Mutating a nanobody against a MarR family regulator

The target is a MarR family DNA-binding transcriptional regulator from Actinomycetes, possibly one domain of it: MEEPPNELAWAVHHLATAAAEVDAATARRMGLSAGDFLALKHLMVAEEPIGPVELGRLLGLTSGAATGLVDRLQRAGWVDRAPHPGDRRRQVLTATPRTTEAVLAELHPLAGDIARVSAALPAEHRRLVIDVLHDLARLHRRRTGEGRSSDRAKVE

The starting nanobody, numbered sequentially like the target: QVQLVESGGGVVQPGRSLRLSCAASGSISSFLLMGWYRQAPGKQRELVASITRGLGSTNYADSVKGRFTISRDNSKNTMYLQMNSLKPEDTAVYYCYAIRLPRGGLLLLAYNRYWGQGTQVTVSS

The predicted pose of the binder on its target:
């Protein structure tokens, strides 16, 4: 006997799909290819500076392709270069204020809409929704292999 | 939670300098962007200066270019605004702010913004 469809699993699928669609639309509105936007996202989320070599590795690019990508992004004002603080022979990259401002402008309307959805919930329901979403994210991360013992503490 | 605490405001004469500080309760190296807004009485809040993490790329309002310098010291979890050649038009409450992206993943769908309480800067003869 098959179980009925799990409505929560379907809701997760639709949210994940919608999130991916927003991301793709953001790249298009910024006039960026998916690859160029992916490069910017790596630079924006990195807590420590990364250079062109590491960026190329993250994108699966040859050294020449990575150089071309960085040059294009720098000419367009999306990326800056500087010497590495600890080794002046190395270059590091950062997303410029233009990049940061453009991405935040794209996020702002959705952030406002989510805030309105959140405000419509009683505090205890809001906590429940947040906890369930965190649990679901943890379950998904376990499927990537990152949920092994070394990563277990991050989710609990 | 992240707390931002401003200091360094005060009353000064035109042409003088002030240095504002914004101390964070957590590591500022994790903030995508930090900066300063100001609000004069009866006016809307306006961006003064911002600085990105990592290399510290900066942006300044036209009205302060050449006079103000934003910087940060990750080891002290503090951001600074050096304000030189102050003018009466610079009189305002100055607010520190910071932006953090969620950790993990490359879908940029949300962010957190944090504000300080504000510090008064008054430039008058």
């Amino acid at each position: 006997m098959e179980e009925p469809p799990n409505e929560l699993a379907w809701a997760v699928h639709h949210l994940a799909t919608a999130a991916a669609e927003v991301d793709a639309a953001t790249a298009r509105r910024m006039g960026l290819s998916a690859g160029d936007f992916l490069a910017l996202k790596h630079l924006m989320v990195a807590e420590e500076p990364i250079g062109p070599v590491e960026l190329g590795r993250l994108l699966g690019l040859t050294s020449g392709a990575a150089t071309g990508l960085v040059d294009r992004l720098q000419r367009a004002g999306w990326v800056d270069r500087a010497p590495h603080p600890g080794d002046r022979r190395r270059q590091v990259l950062t997303a410029t204020p233009r990049t940061t401002e453009a991405v935040l402008a794209e996020l702002h309307p959705l952030a406002g809409d989510i805030a309105r959805v959140s405000a419509a919930l009683p505090a205890e329901h809001r906590r429940l929704v947040i906890d369930v979403l965190h649990d679901l994210a943890r379950l998904h991360r376990r499927r990537t292999g990152e949920g092994r013992s070394s990563d277990r503490a991050k989710v609990e | 939670q992240v707390q931002l605490v401003e200091s360094g405001g005060g009353v000064v004469q035109p042409g003088r300098s002030l240095r504002l500080s914004c101390a964070a309760s957590g590591s500022i190296s994790s903030f995508l962007l930090m900066g300063w807004y100001r609000q004069a009485p009866g006016k809307q809040r306006e961006l003064v200066a911002s600085i990105t993490r990592g290399l510290g790329s900066t942006n300044y309002a036209d009205s302060v270019k050449g006079r103000f310098t934003i910087s940060r010291d990750n080891s002290k979890n503090t951001m600074y605004l050096q304000m030189n050649s102050l003018k009466p038009e610079d009189t305002a409450v100055y607010y520190c702010y910071a932006i953090r992206l969620p950790r993990g993943g490359l879908l940029l769908l949300a962010y957190n913004r944090y504000w300080g309480q504000g510090t008064q800067v008054t430039v008058s003869s």

All structures and changes in binding here are predictions, not measurements.

How would mutating the binder's tyrosine 111 to glutamate change the interaction? This CDR3 residue lies against the target's Leu104 and Leu107 and hydrogen-bonds to its His108.

Result: It is predicted to weaken it. Glu111 finds no lasting partner, the pose shifts, and the binder's Arg53 loses hydrogen bonds to the target's backbone. A charged side chain probably makes a poor cover for leucines.

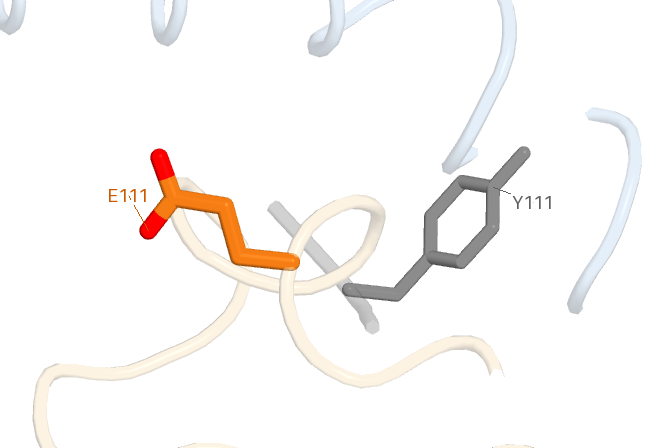
Tyrosine 111 to glutamate, with the old binder laid onto the new pose; close-ups show old side chains gray, new ones orange and target residues blue, though none is near enough to draw here. These views use one predicted model apiece and draw its polar contacts as dashes; the discussion ignores those that don't recur across predictions.

In what direction, if any, would mutating the same tyrosine 111 to phenylalanine move binding?

Result: Predicted binding stays about level, and the starting design remains the current lead. Phe111 still touches the target's Leu104, Leu107 and His108, without the hydrogen bond. The ring seems to matter more than the hydroxyl.

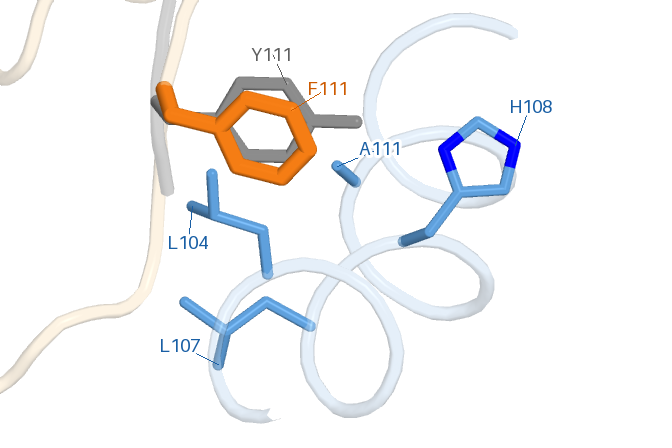
Tyrosine 111 to phenylalanine, beside target Leu104, Leu107 and His108.

Does affinity go up or down with leucine 33 to tyrosine, leucine 55 to serine and arginine 113 to lysine together? The binder's Leu33 touches target Thr100, its Arg113 grazes His108, and its Leu55, in CDR2, rests on Arg81, Ala82, Val92, Leu93 and Thr94.

Result: Down, by prediction. Tyr33 adds contact with the target's Pro97 and a hydrogen bond to Glu101, and Lys113 still grazes His108. Ser55 retains only Thr94, through a hydrogen bond. Lost nonpolar contact may be the cost, but no mutation can be blamed alone.

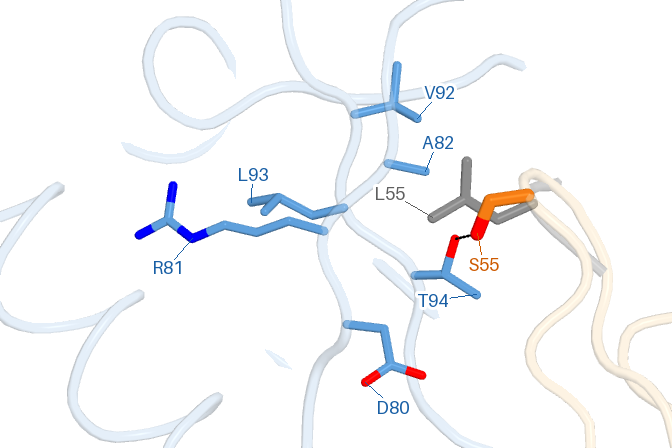
Leucine 55 to serine, with target Arg81, Ala82, Val92 and Thr94.

How would leucine 55 to isoleucine, on that same patch, change the interaction?

Result: It is expected to strengthen it, and this mutant becomes the current lead. Ile55 keeps the target's Ala82, Val92 and Thr94, trading Arg81 and Leu93 for Pro85, while the binder's Leu33 gains target Glu101. A side chain that branches near the backbone may sit better here.

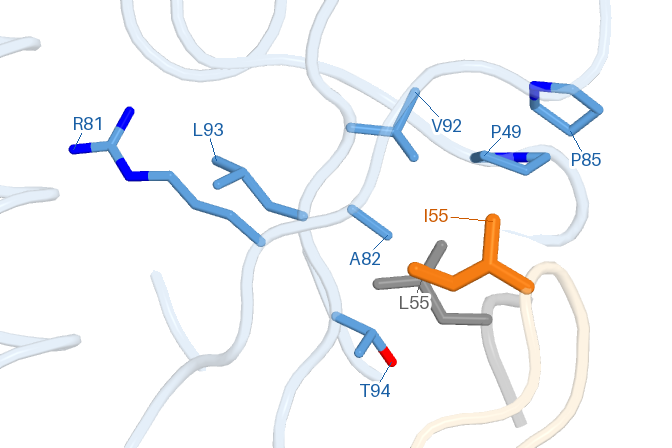
Leucine 55 to isoleucine, near target Ala82, Pro85, Val92 and Thr94.

Which way would the binder's leucine 107 to glutamate move binding? This CDR3 leucine only brushes the target's Ala19, Asp23 and Leu107.

Result: Neither way appreciably, in the model, so the current lead stays. Glu107 has no steady partner, and its neighbors Leu106 and Leu108 lose contacts with target Lys41, while small gains appear elsewhere. The leucine probably contributed little.

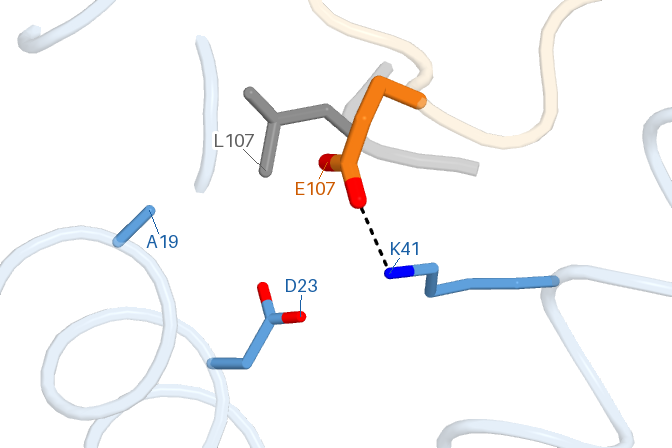
Binder leucine 107 to glutamate, near target Ala19, Asp23 and Lys41.

Would you expect leucine 32 to phenylalanine to push affinity up or down? This CDR1 residue touches the target's Met44 and Thr100.

Result: Down, as computed. Phe32 keeps only Met44, and the binder's Arg53 loses its hydrogen bonds to the backbone of target Met44 and Val45. The ring may be too bulky, unsettling nearby contacts.

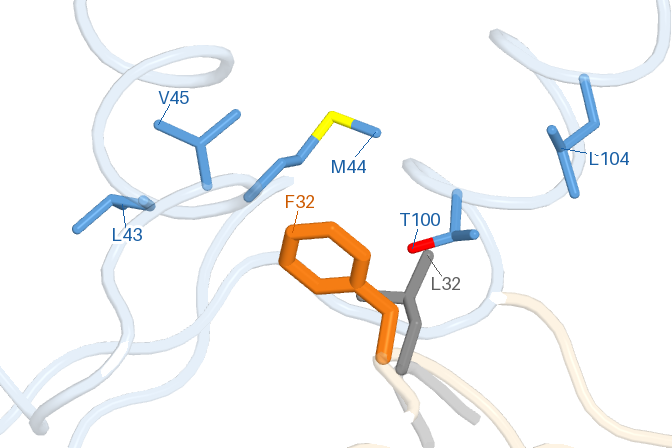
Leucine 32 to phenylalanine, with target Met44, Val45 and Thr100.

How would leucine 32 to isoleucine, between the same target residues, change the interaction?

Result: It is predicted to strengthen it, making this the current lead. Ile32 keeps the target's Thr100 and lets go of Met44. Added contact does not explain the gain; perhaps a shorter reach fits better.

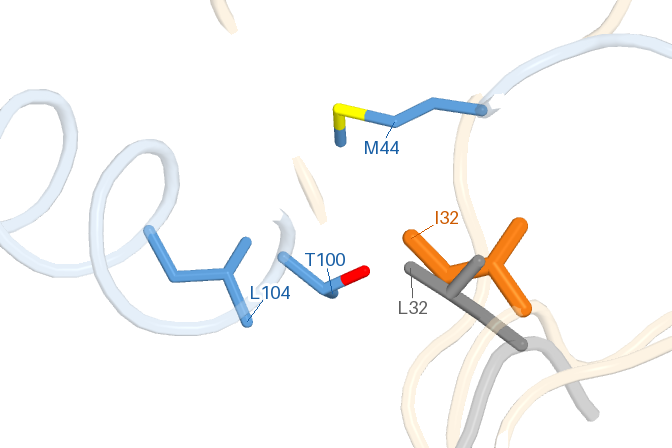
Leucine 32 to isoleucine, beside target Met44 and Thr100.

In what direction would isoleucine 32 to proline move binding, given that Ile32 rests on target Thr100?

Result: Modelled binding stays roughly put, and isoleucine is kept. Pro32 merely skims the target's Met44, while the binder's Leu101 and Leu106 pick up target Met44 and Leu38, respectively. Compactness may count for more here than touching Thr100.

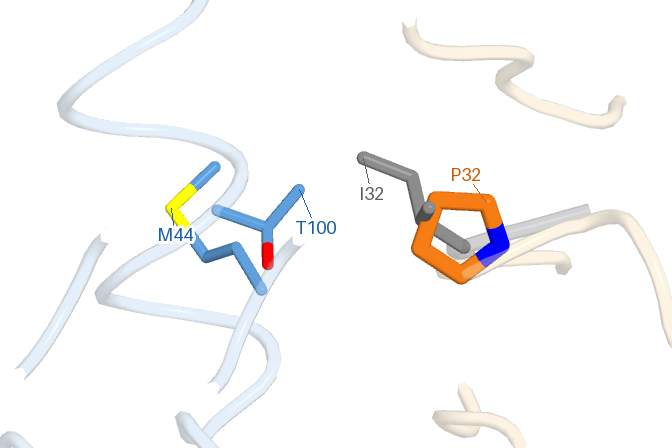
Isoleucine 32 to proline, beside target Met44 and Thr100.

What is your guess, up or down, for glycine 54 to histidine, isoleucine 55 to valine and tyrosine 97 to aspartate together? The binder's Gly54 has no steady contact, its Ile55 touches target Ala82, Val92 and Thr94, and its Tyr97 hydrogen-bonds to target Glu101.

Result: Up, by prediction, and all three mutations enter the current lead. His54 hydrogen-bonds to the backbone of target Ala46 and leans on Glu48 and Pro49. Val55 just reaches Ala82, and Asp97 holds no contact. The new grip on the target's loop plausibly outweighs those losses, though histidine is not tested alone.

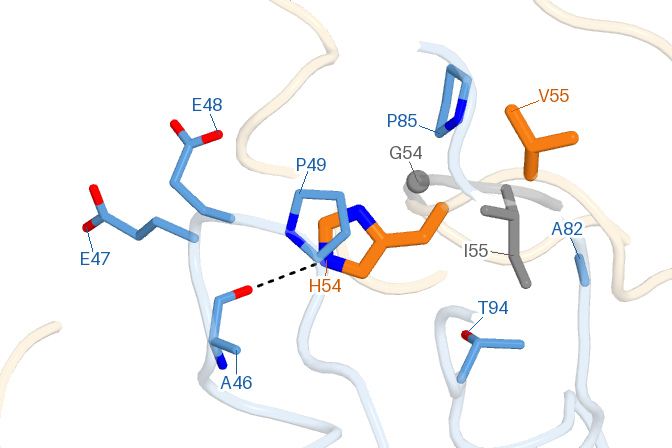
Glycine 54 to histidine and isoleucine 55 to valine, with target Ala46, Glu48, Pro49 and Ala82.

How would threonine 52 to lysine change the interaction? This CDR2 threonine hydrogen-bonds to the target's Thr94 and nestles against Thr96 and Pro97.

Result: It is expected to weaken it greatly. Lys52 trades those contacts for a hydrogen bond to the backbone of target Ala95, and the binder's Ile32 and Leu33 lose contacts too. A long, charged side chain probably cannot fit this snug site and displaces CDR1.

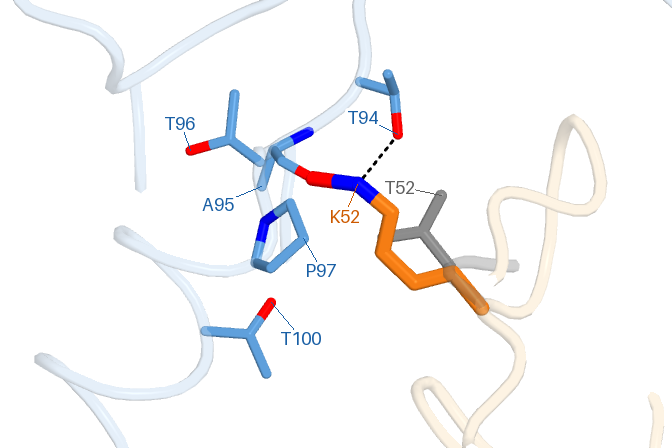
Threonine 52 to lysine, along target Thr94, Ala95, Thr96 and Pro97.

Where would serine 57 to alanine, leucine 108 to phenylalanine and tyrosine 111 to phenylalanine together move binding? The binder's Ser57 hydrogen-bonds to target Asp80 and touches Thr94, its Leu108 meets Lys41, Met44 and Val103, and its Tyr111 contacts Leu104, Leu107 and His108.

Result: Downward, in the model. Ala57 and Phe111 both give up their hydrogen bonds, and Phe108 exchanges target Val103 for Val45 and Leu107. Phe111 alone made little difference earlier, so suspicion falls on the other mutations, which cannot be separated.

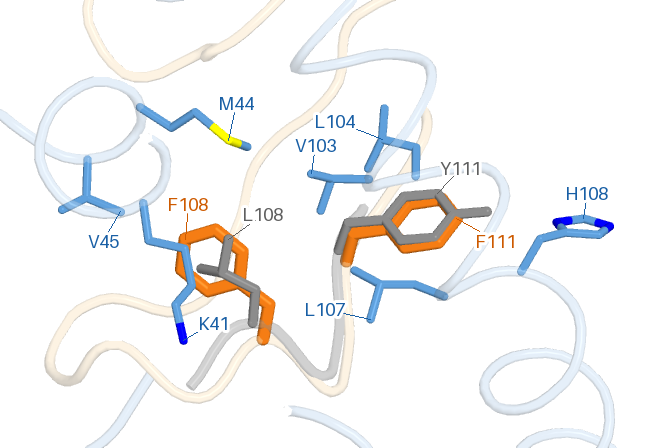
Binder leucine 108 and tyrosine 111, each to phenylalanine, with target Lys41, Met44, Leu104 and His108.

Would leucine 101 to phenylalanine, glycine 105 to arginine and leucine 109 to phenylalanine, all in CDR3, push affinity up or down? The binder's Leu101 brushes target Met44 and Val45, its Gly105 brushes Val45, and its Leu109 sits on Ala19 and Val22.

Result: Far down, as computed. Phe101 spreads over the target's Met44, Val45, Val103 and Leu104, but Arg105 finds no stable partner, Phe109 loses Val22, and the binder's Leu106 stops lying against target Lys41. The combined bulk may distort the loop.

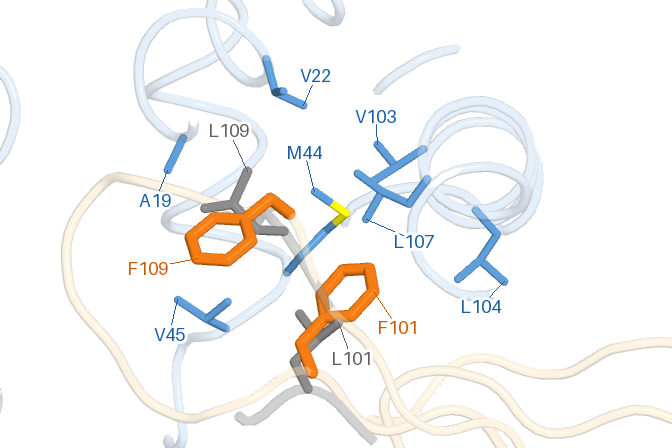
Leucines 101 and 109, each to phenylalanine, with target Ala19, Val22, Met44 and Leu104.

How would returning isoleucine 32, which touches target Thr100, to leucine change the interaction?

Result: It is predicted to weaken it, although Leu32 keeps Thr100 and regains the target's Met44. The preference for isoleucine survives the CDR2 changes, again suggesting that shape matters more than reach.

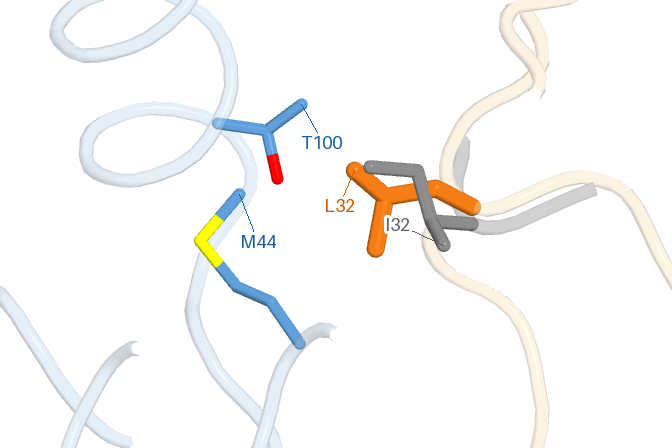
Isoleucine 32 to leucine, beside target Met44 and Thr100.

In what direction would leucine 106 to phenylalanine move binding? This CDR3 leucine lies against the target's Lys41 and His42, and its backbone hydrogen-bonds to Lys41.

Result: Downward, by prediction. Phe106 keeps the hydrogen bond and His42, but its side chain leaves Lys41 for target Leu38. Leucine may follow the lysine's nonpolar stem better than a flat ring can.

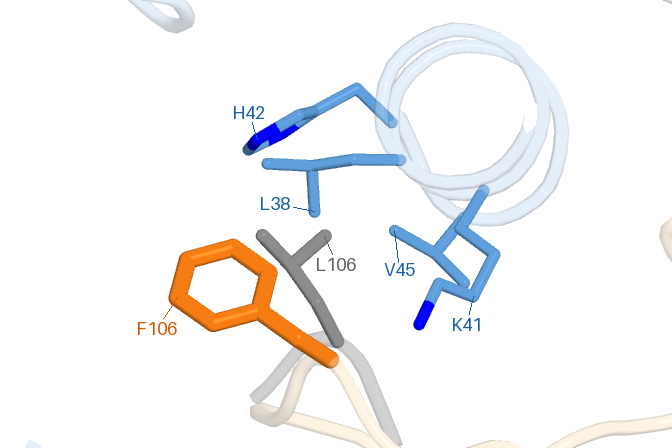
Leucine 106 to phenylalanine, with target Leu38, Lys41 and His42.

Does affinity rise or fall when the binder's glycine 105, leucine 107 and leucine 108 all go to isoleucine? Gly105 grazes target Val45, Leu107 now touches Asp23, and Leu108 meets Lys41, Met44 and Val103.

Result: It falls in the model. Ile105 contacts the target's Lys41, His42 and Val45, with a backbone hydrogen bond to Lys41, while the binder's Leu106 loses its packing there. Ile107 moves to target Ala19 and Ala20, and Ile108 keeps only Lys41. Together the mutations seem to rearrange the loop unfavorably.

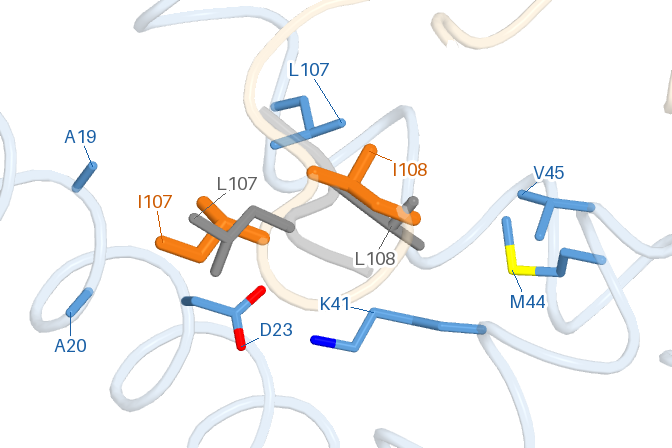
Binder leucines 107 and 108, each to isoleucine, with target Ala19, Ala20, Lys41 and Met44.

The best design overall carries leucine 32 to isoleucine, glycine 54 to histidine, leucine 55 to valine and tyrosine 97 to aspartate. It is predicted to bind far better than the start, with a confidently modelled interface: QVQLVESGGGVVQPGRSLRLSCAASGSISSFILMGWYRQAPGKQRELVASITRHVGSTNYADSVKGRFTISRDNSKNTMYLQMNSLKPEDTAVYYCDAIRLPRGGLLLLAYNRYWGQGTQVTVSS

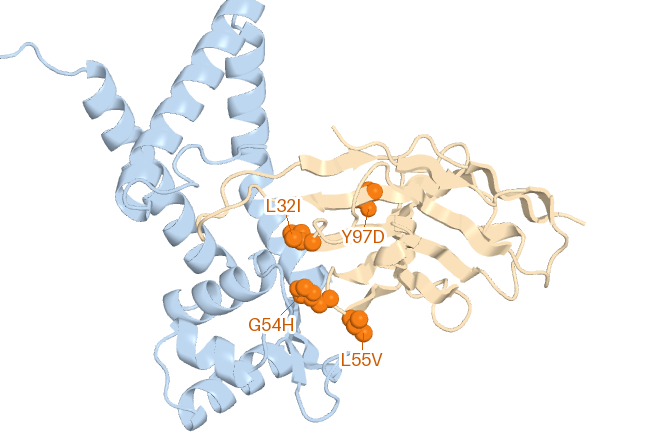
The final complex, target pale blue and binder pale orange, with side chains that differ from the start as orange spheres.

What does this target want from a binder? In CDR3, the predictions favor an aromatic ring at 111 over target Leu104 and Leu107, and leucine at 106 against Lys41 and His42. Leu108, Leu109 and Gly105 seem worth keeping, though they were only changed in groups. In CDR1, they favor compact isoleucine or proline at 32.

In CDR2, they favor small, polar Thr52 against target Thr94 and Pro97, with Arg53 hydrogen-bonding to the backbone of Met44 and Ala46. More tentatively, they favor His54 on the adjoining target loop, isoleucine or valine at 55, and Ser57 paired with target Asp80.

They argue against lysine at binder position 52, glutamate at 111, phenylalanine at 32 or 106, and several bulky additions to CDR3 at once. Extra contacts alone are no guarantee of better predicted binding.